User: What chemical problem does an antibody face on this type II toxin-antitoxin system HicA family toxin from Acidobacteriota?

Reply: The site is mostly a face of beta strands, with a loop and a helix alongside. Nonpolar side chains lie among charged and polar groups, so a binder has to cover the greasy parts without stranding groups that need water or a hydrogen bond. All structures and mutation effects here come from computer prediction, not measurement.

User: These are the starting sequences.

Target: MSLTEKQKRLLRTIVAEPAMADAKFGELQRLLTALGAKSIRGESGQMAFALPDGVLLALSWPNSQDAVRGYQLASLSQALRRAGLAEK

Antibody Fv: VH: QVQLVQSGAEVKKPGSSVKVSCKASGGSFSDEAISWVRQAPGQGLEWMGGIIPGFGRANYAQKFQGRVTITADESTSTAYMELSSLRSEDTAVYYCARGQLDLSDPDIIRLDAFDIWGQGTTVTVSS VL: QSALTQPASVSASPGQSITISCTGTSSNIGRYNSVSWYQQHPGKAPKLLIFDVSKRASGVSHRFSGSKSGNTASLTISGLQAEDEADYYCASSAGTFQYVFGTGTKVTVL

How do they meet?

Reply: The modelled contacts come from the three heavy-chain binding loops, CDR-H1, CDR-H2 and CDR-H3. H: and L: mark the antibody's heavy and light chains, unprefixed residues are the target's, and numbering runs sequentially along each chain. Each round is compared with the reference, the best design so far.

User: What does H:Phe55→Met do in CDR-H2?

Reply: It is predicted to weaken binding. The phenylalanine lies across the strands, against Lys38, Ser39, Ile40, Ala48, Phe49, Ala50 and Leu56. Methionine is also nonpolar, but its flexible, unbranched chain may settle less readily there. That is an inference, since the variant cannot be placed reliably. Phenylalanine stays.

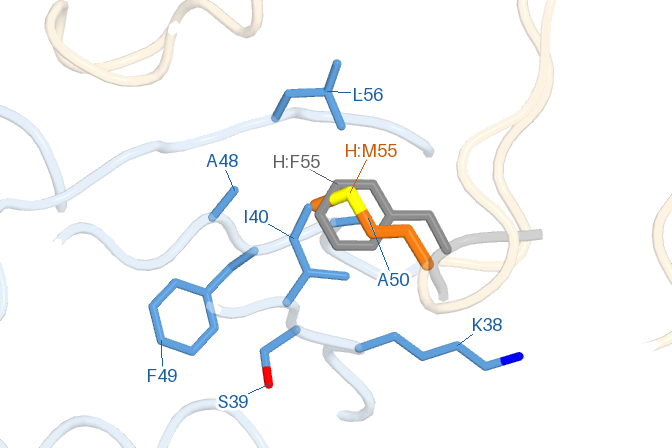
H:Phe55→Met beside target residues including Lys38, Ile40 and Phe49, with the old side chain gray, the new one orange and the target's residues blue. Each close-up shows one of several predicted models, with close polar atoms joined by dashes; the discussion ignores those that don't recur across predictions.

User: And H:Pro106→Val, in CDR-H3?

Reply: This mutation is predicted to be neutral. The proline's backbone hydrogen-bonds to the backbone of Ala58. Valine could offer the same carbonyl, which may explain the tolerance, though its position is uncertain. The reference is unchanged.

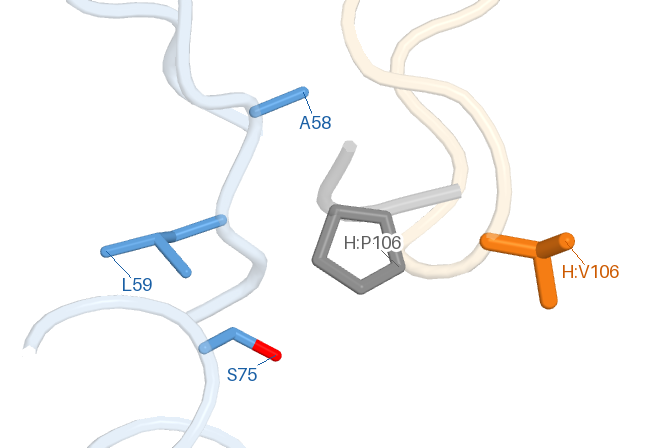
H:Pro106→Val laid onto the earlier design's pose, near Ala58, Leu59 and Ser75.

User: What about H:Ile109→Val in the same loop?

Reply: Predicted affinity falls. The isoleucine rests on Ala48 and Leu56, and valine is one carbon shorter. The variant's geometry is unresolved, but the smaller side chain plausibly fails to reach as far into this nonpolar patch. Isoleucine is retained.

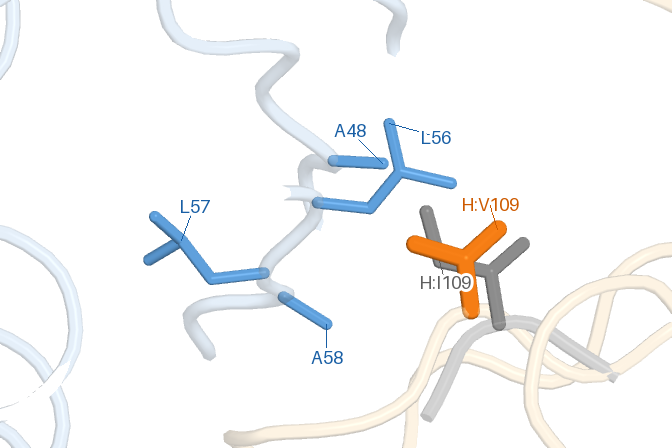
H:Ile109→Val with Ala48, Leu56, Leu57 and Ala58.

User: How does H:Arg57→Tyr fare in CDR-H2?

Reply: Predicted binding is stronger. Arginine hydrogen-bonds to the backbone of Leu51 and Gly54, whereas tyrosine gives up those bonds and lies against Leu56. Covering a leucine with a broad ring seems worth more than polar bonds for which water can compete. The H:Tyr57 design becomes the reference.

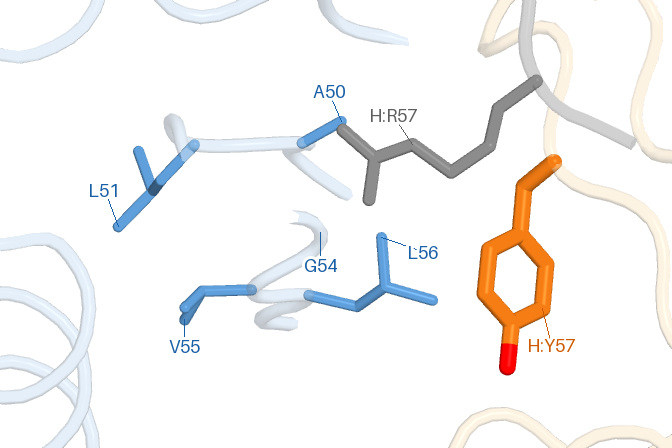
H:Arg57→Tyr near Leu51, Gly54 and Leu56.

User: Suppose H:Gly54→Trp and H:Phe55→Gln come together?

Reply: Predicted affinity decreases sharply, and no dependable binding arrangement emerges. The glycine only grazes Lys38 and Ile40, but tryptophan may be too bulky for that spot in the loop. Glutamine, meanwhile, would put a polar amide where the phenyl ring covers largely nonpolar surface. Either could be responsible, and neither is kept.

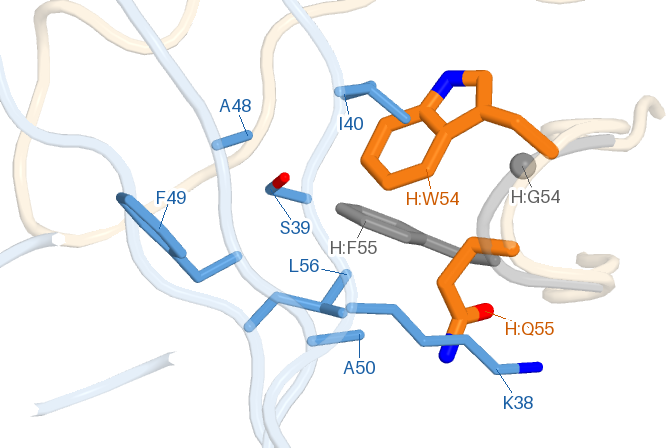
H:Gly54→Trp and H:Phe55→Gln laid onto the earlier design's pose, by Lys38, Ile40 and Phe49.

User: What happens with H:Phe55→Val?

Reply: It is predicted to strengthen binding. Valine keeps Lys38, Ser39 and Ala50 but no longer reaches Ile40, Ala48, Phe49 or Leu56. Elsewhere, H:Asp31 stops packing against Arg41, and H:Leu103 against Ala58. These losses do not explain the gain. Perhaps a compact, branched side chain seats more easily than a rigid ring or a floppy methionine, although methionine is tested before H:Tyr57 arrives. H:Val55 joins the reference.

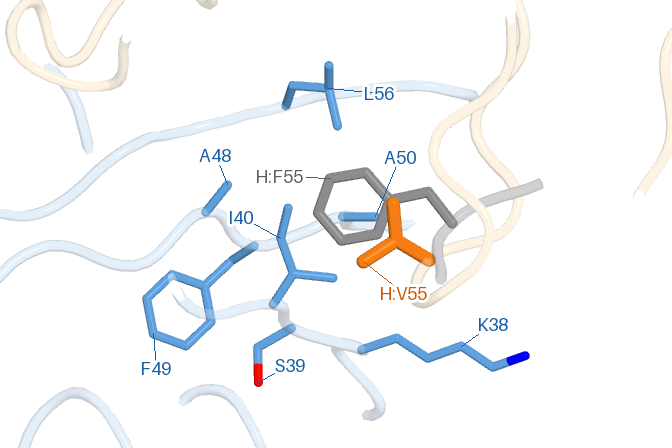
H:Phe55→Val among target residues including Lys38, Ser39 and Ala50.

User: How about H:Gly54→Ala with H:Asp105→Ser?

Reply: Predicted binding is much weaker. The glycine just skims Lys38, Ser39 and Ile40, the CDR-H3 aspartate hardly meets Ala58, and the variant has no trustworthy placement. Both replacements of H:Gly54 accompany large losses, so the loop may need glycine's small size or backbone freedom. Each comes with a second mutation, however, and losing the aspartate could matter here. The pair is dropped.

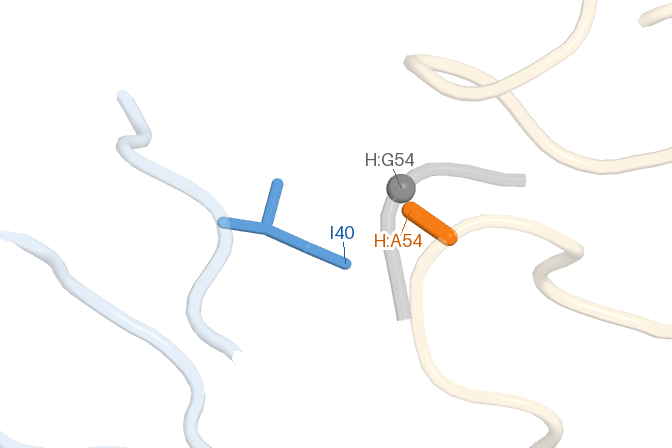
H:Gly54→Ala next to Ile40.

User: What is the effect of H:Tyr57→Gly?

Reply: It is predicted to be strongly deleterious. In the reference, the tyrosine covers target Gly54 and Leu56. Glycine has no side chain to do that and may also loosen the loop. Although the resulting structure is uncertain, this single mutation supports the value of the ring, which stays.

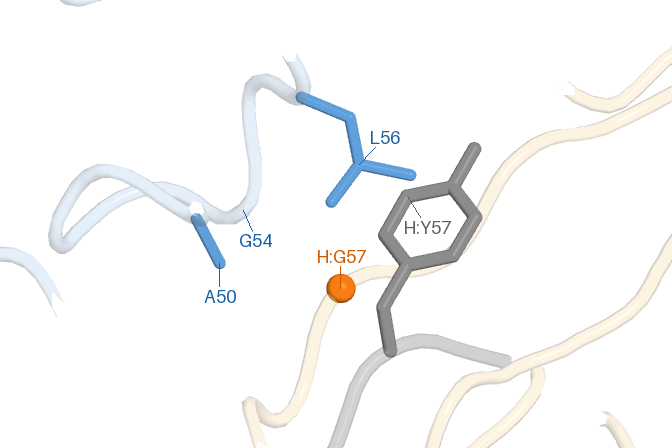
H:Tyr57→Gly with target Ala50, Gly54 and Leu56.

User: And H:Tyr57→Leu together with H:Pro106→Gly?

Reply: Predicted affinity falls steeply, with no clear picture of the complex. Leucine lacks the flat face that tyrosine lays on target Gly54 and Leu56. The proline, besides its backbone bond to Ala58, now leans on Tyr71 and Ser75 in the helix, and glycine would remove that surface and make CDR-H3 more flexible. The two effects cannot be separated, and the reference stands.

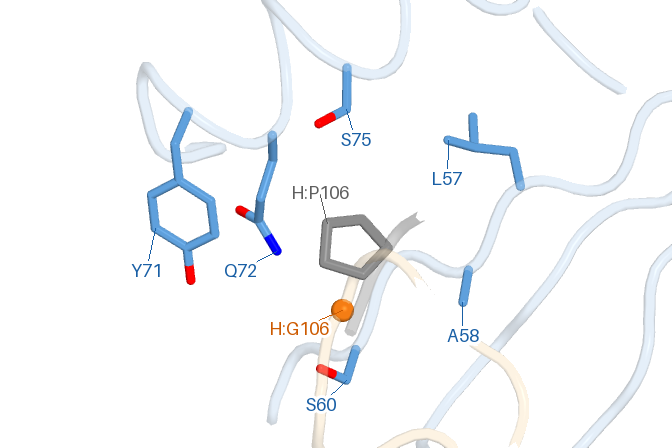
H:Pro106→Gly near Ala58, Tyr71 and Ser75.

User: What does H:Ser104→Tyr do in CDR-H3?

Reply: It is predicted to weaken binding greatly. The serine only brushes Gln46, so lost contact hardly accounts for this. A large ring might crowd the target or distort the loop beside H:Leu103, but the variant is too poorly defined to tell. Serine remains.

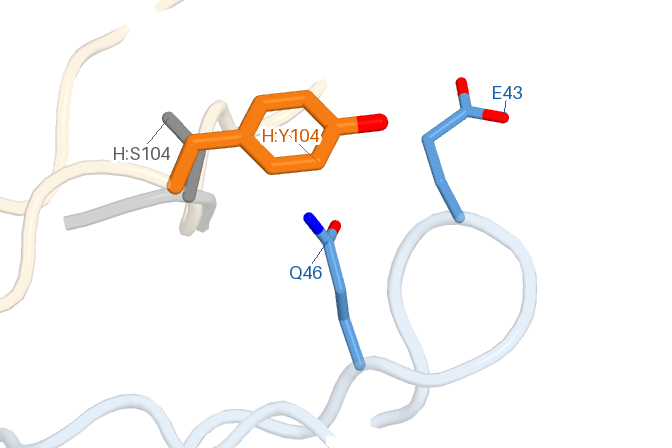
H:Ser104→Tyr laid onto the earlier design's pose, near Glu43 and Gln46.

User: What about H:Gln100→Leu, near the start of that loop?

Reply: Predicted affinity is about the same. Glutamine makes only glancing contact with Glu43, and leucine has no consistent partner on the target. There seems little to lose or gain, and the mutation is not adopted.

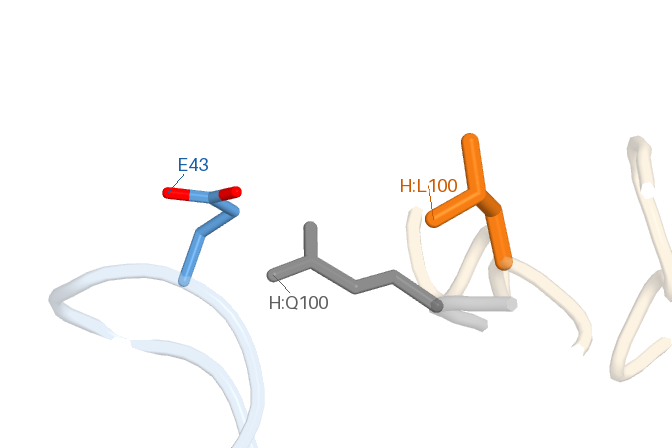
H:Gln100→Leu with Glu43.

User: How do H:Val55→Leu and H:Gly56→Ser fare together in CDR-H2?

Reply: Predicted affinity increases. Leucine holds valine's contacts with Lys38, Ser39 and Ala50 and extends to Ile40, Ala48 and Phe49, recovering much of phenylalanine's footprint with a branched aliphatic side chain. The glycine has no stable contact, whereas serine packs against Lys38 and hydrogen-bonds to it. Fuller nonpolar coverage and the new polar bond could each help, but neither mutation is tested alone. Both enter the reference.

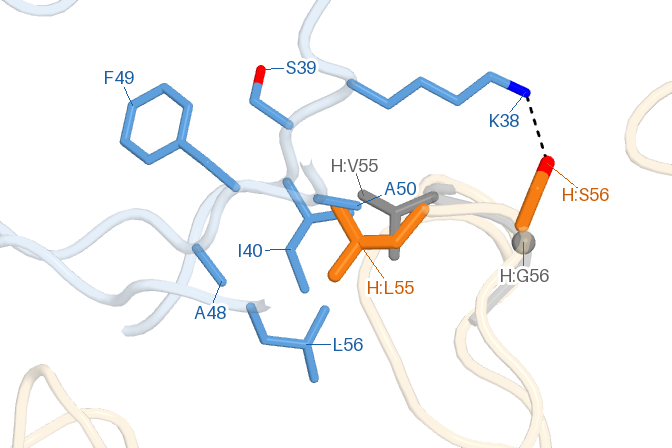
H:Val55→Leu and H:Gly56→Ser among target residues including Lys38, Ile40, Ala48 and Phe49.

User: What follows from H:Gln100→Leu with L:Tyr99→Leu, in CDR-L3?

Reply: The pair is predicted to be neutral. Neither position engages the target consistently, before or after. H:Leu103 loses its packing on Met47, apparently at little cost. The reference stays as it is.

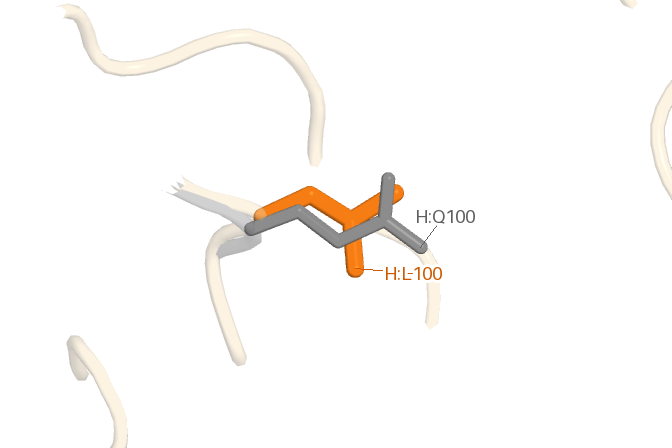
H:Gln100→Leu, with no target residue close enough to be drawn.

User: And H:Gln100→Leu alone on this reference?

Reply: Predicted binding is essentially unchanged. Neither glutamine nor leucine keeps hold of the target here, and a nonpolar side chain presumably adds little without a surface to cover. Glutamine is kept.

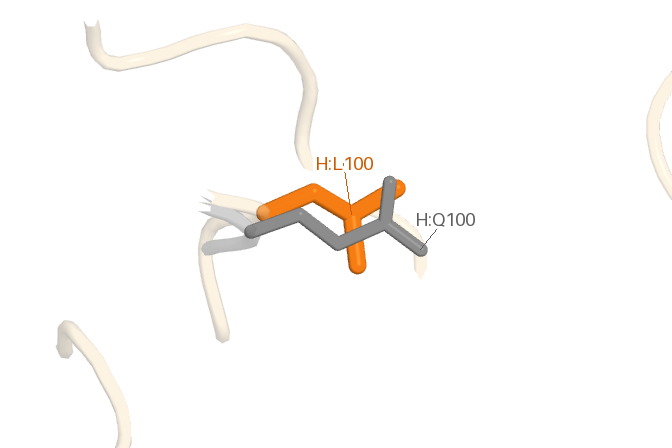
H:Gln100→Leu by itself, with no target residue near enough to show.

User: What about H:Asp112→Gln in CDR-H3 with L:Tyr99→Leu?

Reply: Predicted affinity holds roughly level. The mutations remove a charge and an aromatic ring, but neither the old nor the new residues make lasting contact with the target, which probably explains the indifference. Neither is carried forward.

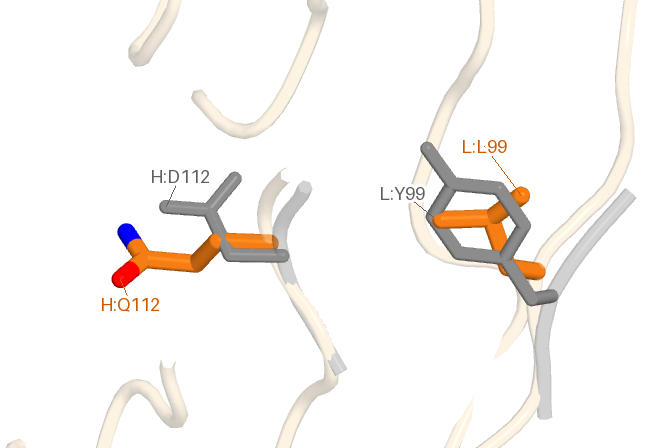
H:Asp112→Gln and L:Tyr99→Leu, with no target residue within drawing range.

User: Which design comes out best overall?

Reply: It is the one with H:Phe55→Leu, H:Gly56→Ser and H:Arg57→Tyr, all in CDR-H2. Its predicted binding is far stronger than the starting antibody's, though confidence in the modelled interface is only moderate.

Final design: VH: QVQLVQSGAEVKKPGSSVKVSCKASGGSFSDEAISWVRQAPGQGLEWMGGIIPGLSYANYAQKFQGRVTITADESTSTAYMELSSLRSEDTAVYYCARGQLDLSDPDIIRLDAFDIWGQGTTVTVSS VL: QSALTQPASVSASPGQSITISCTGTSSNIGRYNSVSWYQQHPGKAPKLLIFDVSKRASGVSHRFSGSKSGNTASLTISGLQAEDEADYYCASSAGTFQYVFGTGTKVTVL

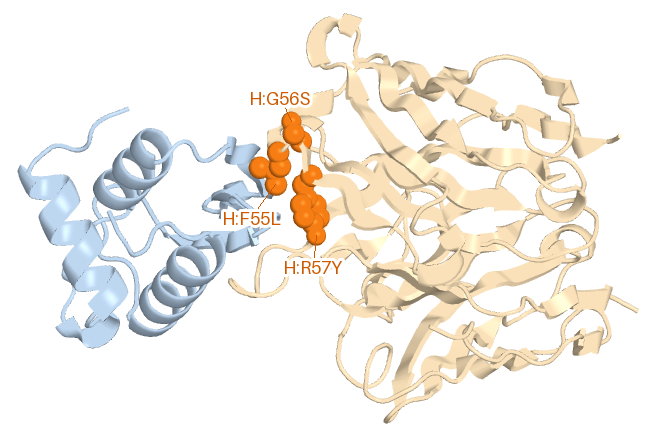
The whole final complex, with the target pale blue, the binder pale orange and the side chains that differ from the start as orange spheres.

User: So what does this target want from a binder?

Reply: The predictions favor nonpolar coverage of the strands, with hydrogen bonds around it. In CDR-H2, that means a branched aliphatic residue at H:55, over the patch from Lys38 to Ile40 and Ala48 to Ala50, and an aromatic ring at H:57, on target Gly54 and Leu56. A small polar serine at H:56 bonds to Lys38, though its benefit is seen only together with H:Leu55.

In CDR-H3, the predictions favor isoleucine over valine at H:109, which ends up against Leu56 and Ala58. H:Pro106 pairs with the Ala58 backbone and touches the helix, with valine tolerated in the starting design. Other modelled contacts go untested by mutation: H:Asp31 and H:Ile52 on Ile40, H:Asp31 bonding to the Arg41 backbone, H:Leu103 on Gln46, Met47 and Ala48, and H:Asp107 bonding to Ser75 in place of its initial salt bridge with Arg82.

The predictions argue against methionine at H:55, glycine at H:57 and a bulky ring at H:104. On the weaker evidence of paired mutations, they also discourage replacing H:Gly54 or H:Asp105, or using glutamine at H:55, leucine at H:57 or glycine at H:106. The mutations at H:100, H:112 and L:99 bring no predicted gain, so effort looks better spent on side chains that reach the strands.